User: The target is a DUF4325 domain-containing protein from Campylobacterales.

Target sequence: MSVVRIKDFLESDFAGSRKVGEIVREDIQNKLSKRNNGVTLDFVGVNMITQSFGDEIIGIMTRVHGIAFIKHNIRLVNHNNDIKDILNYVVRYSKKHFNEDVA

Starting nanobody, numbered sequentially: QVQLVESGGGSVQPGESLRLSCQASGRIFAFLDMAWYRQAPGKQRELVARINFLGSTEYGDSAWGRFTISRDNTRNTVYLQMTSLNVEDTAVYYCNGDLDVLPSDEPDSNYWGRGTQVTVSS

Predicted complex (target, then binder):
Amino acid sequence: MSVVRIKDFLESDFAGSRKVGEIVREDIQNKLSKRNNGVTLDFVGVNMITQSFGDEIIGIMTRVHGIAFIKHNIRLVNHNNDIKDILNYVVRYSKKHFNEDVA
Amino acid sequence: QVQLVESGGGSVQPGESLRLSCQASGRIFAFLDMAWYRQAPGKQRELVARINFLGSTEYGDSAWGRFTISRDNTRNTVYLQMTSLNVEDTAVYYCNGDLDVLPSDEPDSNYWGRGTQVTVSS
């Protein structure tokens, strides 16, 4: 399983930039295209993310590919509870608000 | 964190009805899968009913046809309407909220209430 180390894209322990999130998402997508084993997102050294960063790295792919794809291909490690909750929320938000026409 | 508080439990006679409520704190209630579980003395906790964040419901074998789960996202509340109660329904009923979607190495992010006792006796 390929690994994306989120801290490698940051200058601090905080991930709040959509621009940085886009770069991370491109790296995730590139690794997924090369392997069928999915991608592990490693949050070592990351204390906080924003919902917008979470949306960029995983919410967009949820809207394009659906929840089943994300559950099969994405795994989280070394996160705190807040990071995990934000990412789970972003995935569910994407499902509720973009697959239901009204959201 | 989400806190869940059950209410509506009590003692009733066979054939009677009860409505359980579970109120959630926090802003993410609308995005939780909600469920009722129960545990009778000496038994394992079992699923009674589940309602996902999109409104789809699932019922355990013990609840089929007699119980109805519903949710009110404006009040951050999930309900269990129980009808035709019998002695085998005697248990502590637990509210559960589940946000998990993505696999991780940490334990699941499930939220549990403290439970409310339902006792059915003649």

Advisor: All structures here are models, so every effect on binding is a prediction, not a measurement.

User: What do A30K and V101Y do to the nanobody?

Advisor: Predicted affinity decreases sharply, and no reliable pose emerges. Originally, Ala30's backbone hydrogen-bonds to the target's Lys96, while Val101 in CDR3 nestles against target Ile67, Lys71, Val91 and Arg92. Lysine may bring charge repulsion, or tyrosine may be too bulky.

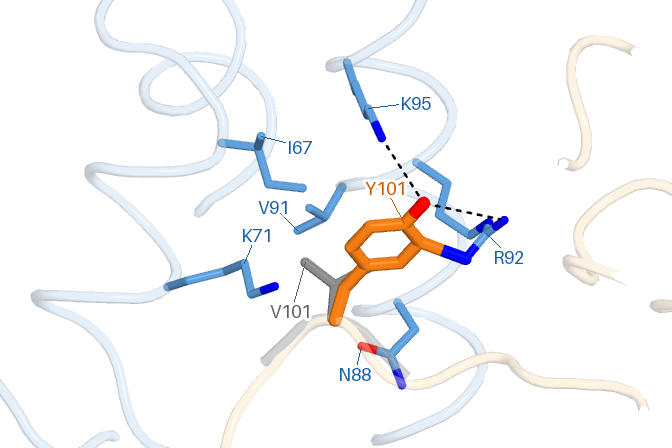
V101Y near target Ile67, Lys71 and Val91, with the old side chain gray, the new orange and target residues blue. The close-ups each come from a single predicted structure, whose polar contacts are dashed; the text goes by what most predictions agree on, which may be fewer bonds.

User: What about L102S with D105I?

Advisor: The model cannot settle on a complex, and predicted affinity decreases greatly. Leu102 sits among the target's hydrophobic Ile58, Ile74, Leu76, Leu87 and Val91, which small, polar serine would probably fill poorly. Isoleucine might also disturb Asp105's backbone pairing with target Leu76.

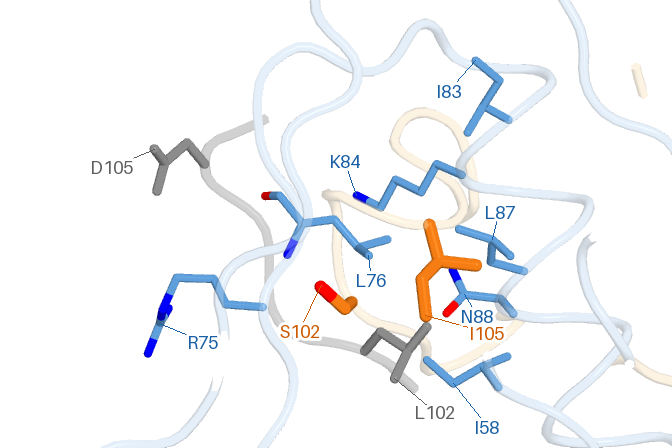
L102S and D105I laid onto the earlier pose, near target Ile58, Leu76 and Leu87.

User: And L102F with P107D?

Advisor: Predicted affinity again decreases steeply, with no dependable pose. Phenylalanine is hydrophobic but may not fit Leu102's pocket. Replacing Pro107, whose backbone bonds to target Lys84, could also reshape the loop.

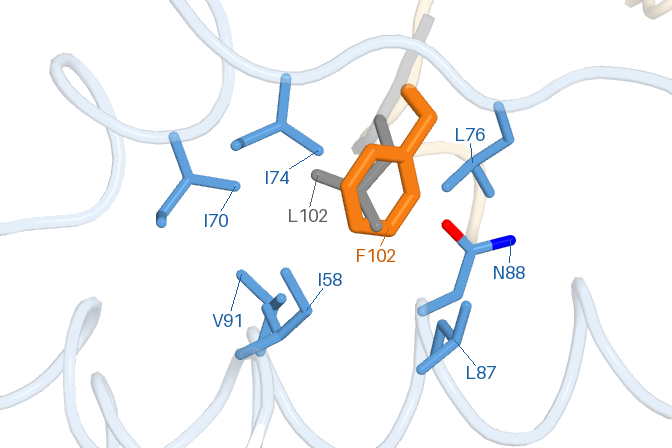
L102F among target Ile58, Leu76, Leu87 and Val91.

User: How does L54D with D98S fare?

Advisor: Predicted affinity decreases. Leu54 in CDR2 rests against target Lys95 and Lys96, whereas aspartate only grazes Lys95, suggesting that nonpolar contact serves better here than opposite charge. Binder position 98 hardly reaches target Arg92 either way, and Ala30 loses its bond to Lys96.

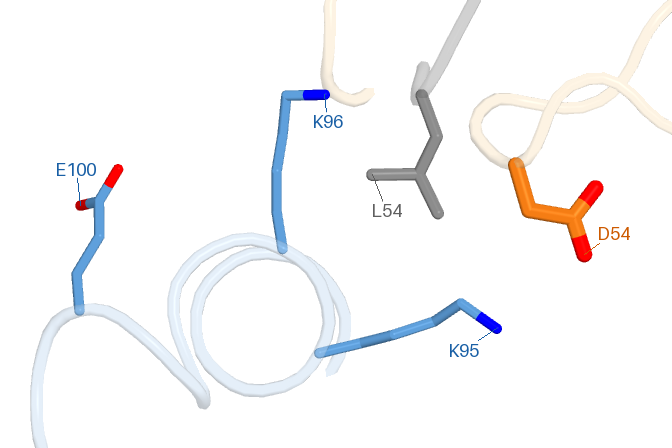
L54D beside target Lys95 and Lys96.

User: Suppose we make D33K and D98K?

Advisor: There is a large decrease in predicted affinity, and the pose becomes uncertain. Asp33 in CDR1 forms a salt bridge with target Arg92, and Asp98 lies nearby. Lysines remove that bridge and probably repel the arginine.

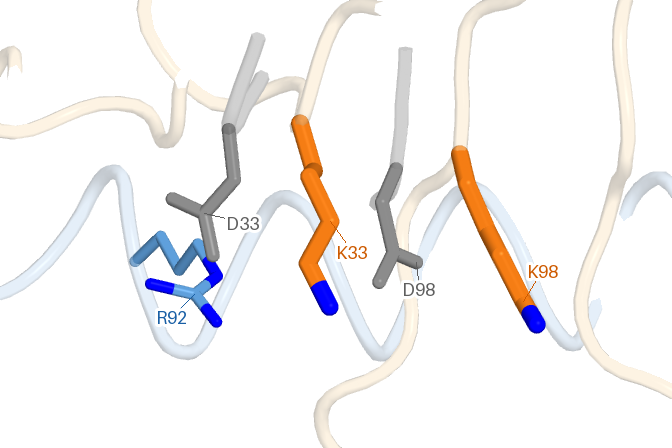
D33K and D98K around target Arg92.

User: What happens with L99W and S104Y?

Advisor: Predicted affinity is essentially unchanged, so the starting design stays. Trp99 extends leucine's contacts with target Asp85 and Asn88 to Tyr89 and Arg92. Tyr104 gains a hydrogen bond to target Asn88 but gives up serine's bond to His79. Losses elsewhere, including Ala30's bond to target Lys96, may offset the gains.

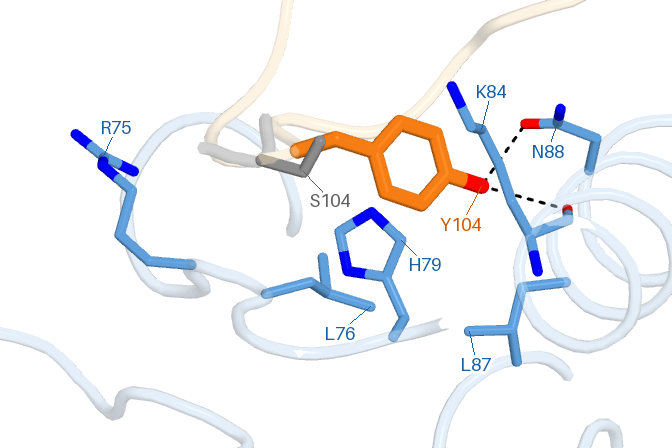
S104Y near target Leu76, His79, Lys84 and Asn88.

User: And D98S together with L99D?

Advisor: Predicted affinity decreases heavily, leaving no trustworthy pose. Leu99 lies against target Asp85, so aspartate there would put like charges together. D98S appeared earlier with a milder loss, which points toward L99D without isolating it.

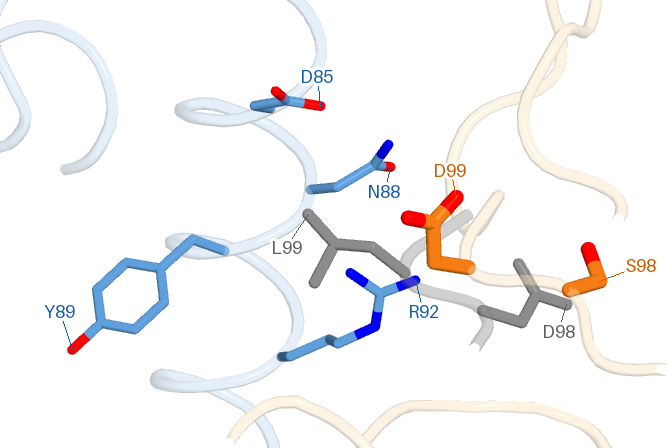
D98S and L99D near target Asp85, Asn88 and Arg92.

User: What do D100W and E106Q do?

Advisor: They decrease predicted affinity. Trp100 keeps the backbone bond to target Arg92 but loses aspartate's salt bridge to Lys84 and hydrogen bond to Asn88. Gln106 adds a bond to the backbone of target His79, apparently too little to compensate.

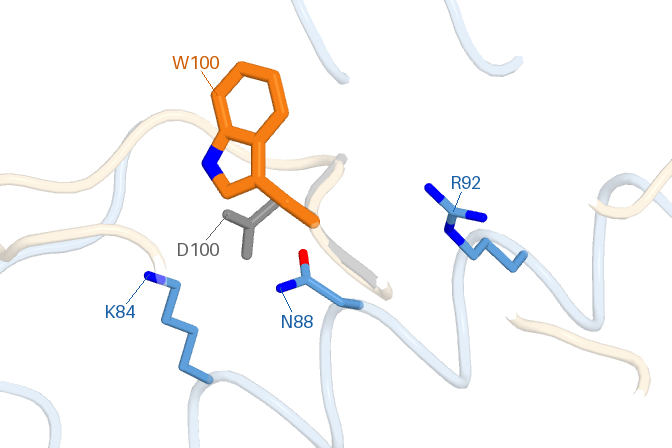
D100W beside target Lys84, Asn88 and Arg92.

User: How about L54F with D98E?

Advisor: This variant has no convincing pose, and its predicted affinity decreases sharply. Both mutations enlarge a side chain, at binder position 54 beside target Lys95 and Lys96, and at 98 near Arg92. Crowding is possible, but the original contacts don't explain so large a loss.

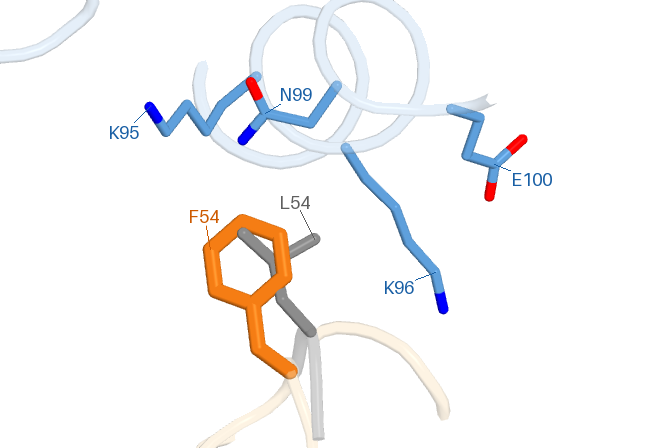
L54F beside target Lys95 and Lys96.

User: What comes of L102I and P107S?

Advisor: Predicted affinity increases, making this the best design so far. Ile102 retains leucine's hydrophobic partners and also reaches target Ile70, while Ser107 preserves the backbone bond to target Lys84. Either a snugger fit or a less constrained loop could be responsible.

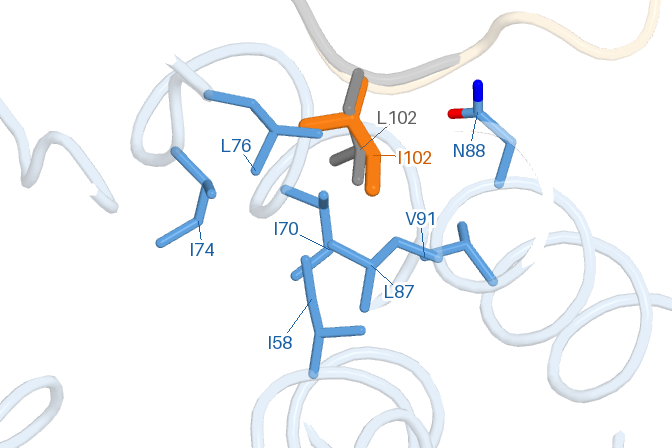
L102I among target Ile58, Ile70, Leu76 and Val91.

User: From there, what about D100Y and I102M?

Advisor: A large decrease in predicted affinity follows, with the pose unresolved. Tyrosine cannot reproduce Asp100's salt bridge to target Lys84, and long, flexible methionine may fit the hydrophobic pocket less well than Ile102.

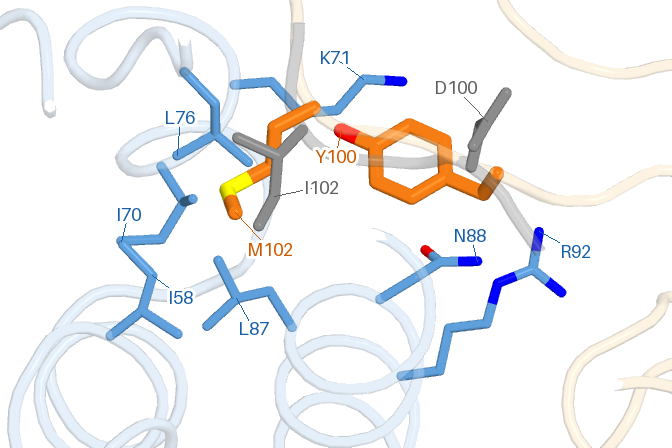
D100Y and I102M near target Ile58, Leu76, Asn88 and Arg92.

User: And E106G with D108G?

Advisor: Predicted affinity increases, and both glycines are carried forward. The old acidic side chains only brush target Lys84, with Glu106 also skimming His79, so little is sacrificed. Glycine may let CDR3 settle differently: binder Ser109 now hydrogen-bonds to target Asn88, and Leu99 leans on Arg92.

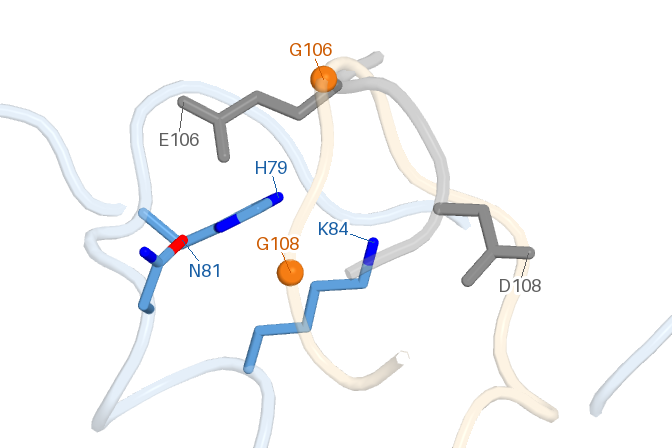
E106G and D108G near target His79, Asn81 and Lys84.

User: What if we make I102L and S107F?

Advisor: Against the best design so far, predicted affinity decreases. Leu102 loses isoleucine's contact with target Ile58 and Ile70. Phe107 keeps the backbone bond to target Lys84, but its ring finds no partner.

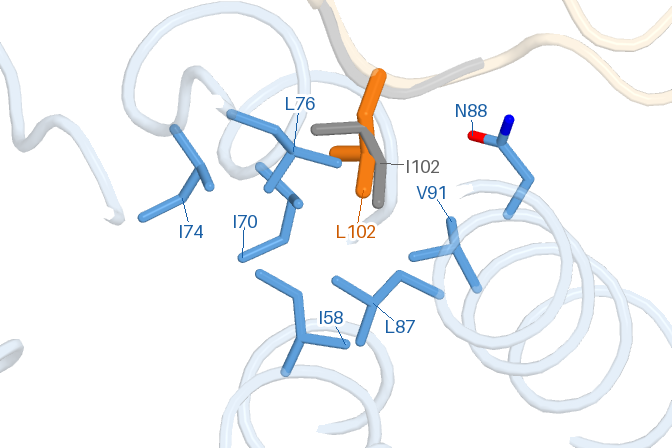
I102L among target Ile58, Ile70, Leu76 and Leu87.

User: How do F53N and S104T fare?

Advisor: Predicted affinity decreases greatly, and no credible complex forms. Phe53 in CDR2 lies across target Arg92, Lys95 and Lys96, a surface asparagine would cover poorly. Threonine might disturb Ser104's bond to target Lys84, though the earlier tolerance of tyrosine there makes F53N the likelier cause.

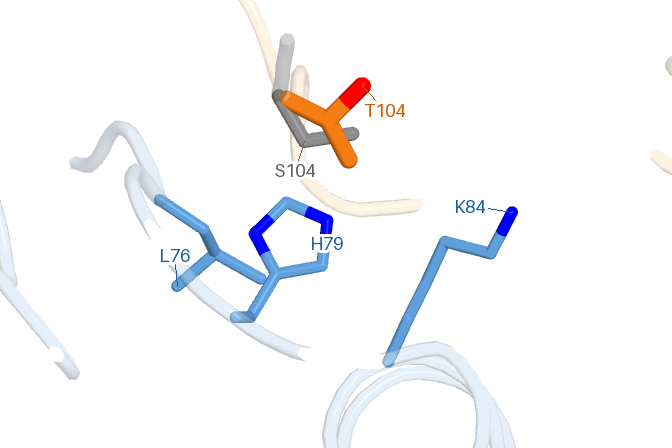
S104T near target Leu76, His79 and Lys84.

User: What about A30S with N52R?

Advisor: The pair increases predicted affinity and joins the best design so far. Ser30 makes the same backbone bond to target Lys96 as alanine, and binder position 52 has no consistent target contact before or after. The contacts leave this gain unexplained.

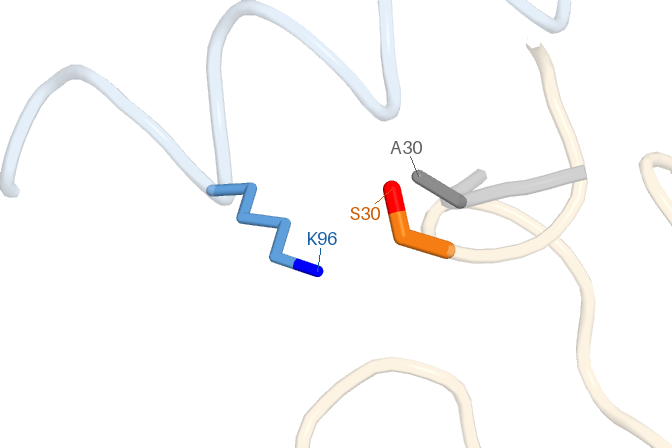
A30S beside target Lys96.

User: And D100A with V101Y?

Advisor: Predicted affinity decreases steeply, without a reliable pose. Alanine removes Asp100's side-chain bonds to target Lys84 and Asn88, while tyrosine must fit Val101's place against target Ile67, Lys71 and Val91. Both variants containing Tyr101 lose their pose, suggesting limited room, although neither tests it alone.

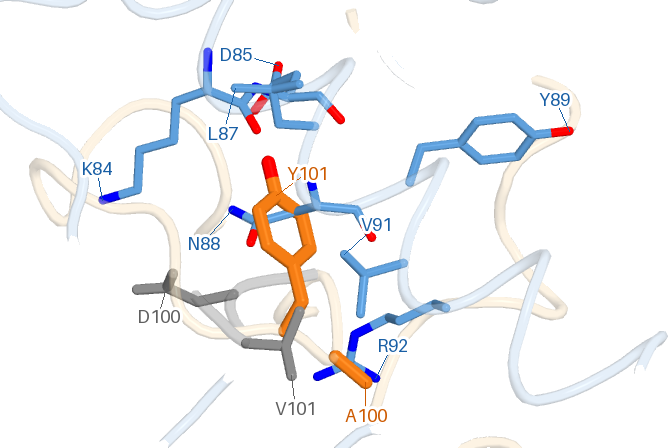
D100A and V101Y laid onto the earlier pose, near target Lys84, Asn88 and Val91.

User: What does I102L do alongside S107G?

Advisor: Predicted affinity holds about level, so neither mutation is kept. Leu102 loses contact with target Ile58, while Gly107 makes a backbone bond to target Lys84, which serine only grazes in the best design so far. Leucine thus looks tolerable, hinting that Phe107 contributed to the earlier decrease.

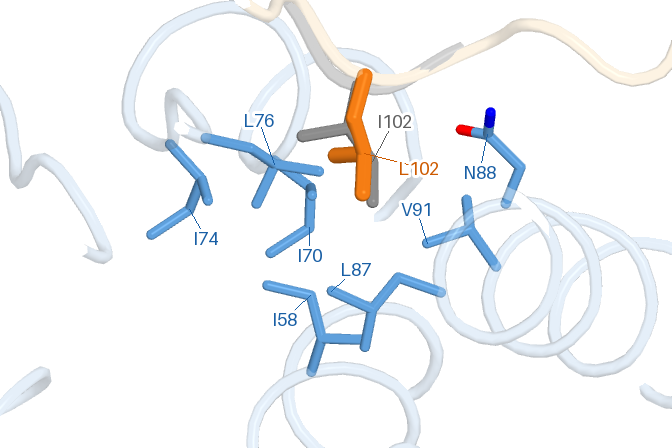
I102L among target Ile58, Leu76, Leu87 and Val91.

User: Which design is best overall, and what does this target want?

Advisor: The best carries A30S, N52R, L102I, E106G, P107S and D108G. Its modelled interface is confident, and predicted affinity increases greatly over the start.

Final sequence: QVQLVESGGGSVQPGESLRLSCQASGRIFSFLDMAWYRQAPGKQRELVARIRFLGSTEYGDSAWGRFTISRDNTRNTVYLQMTSLNVEDTAVYYCNGDLDVIPSDGSGSNYWGRGTQVTVSS

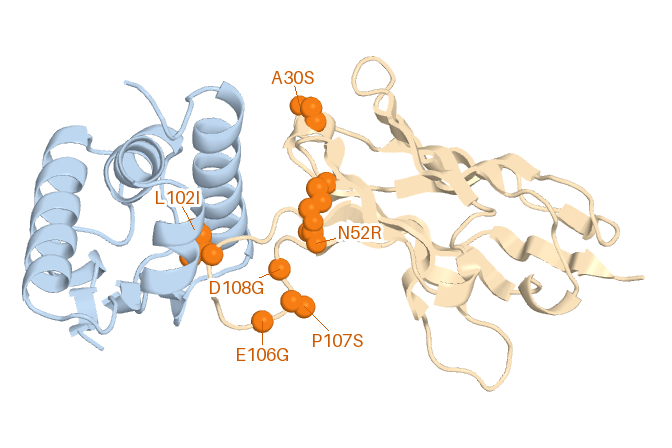
The final complex, with the target pale blue, the binder pale orange and side chains that differ from the start as orange spheres.

Because mutations come in pairs, individual preferences are inferences. The predictions favor a CDR3 with compact Val101 and isoleucine or leucine at 102, set into the target's hydrophobic patch around Leu76, Leu87 and Val91. They favor binder Asp100 and Asp33, paired with target Lys84 and Arg92 respectively, and a nonpolar residue at 99. Binder Phe31, Phe53 and Leu54 cover the target helix around Arg92 to Lys96, while small residues suit binder positions 106 to 108.

The predictions argue against positive charge facing target Arg92, negative charge facing target Asp85, and losing the binder's salt bridges. They also disfavor variants with tyrosine at binder position 101, serine, phenylalanine or methionine at 102, or asparagine in place of Phe53.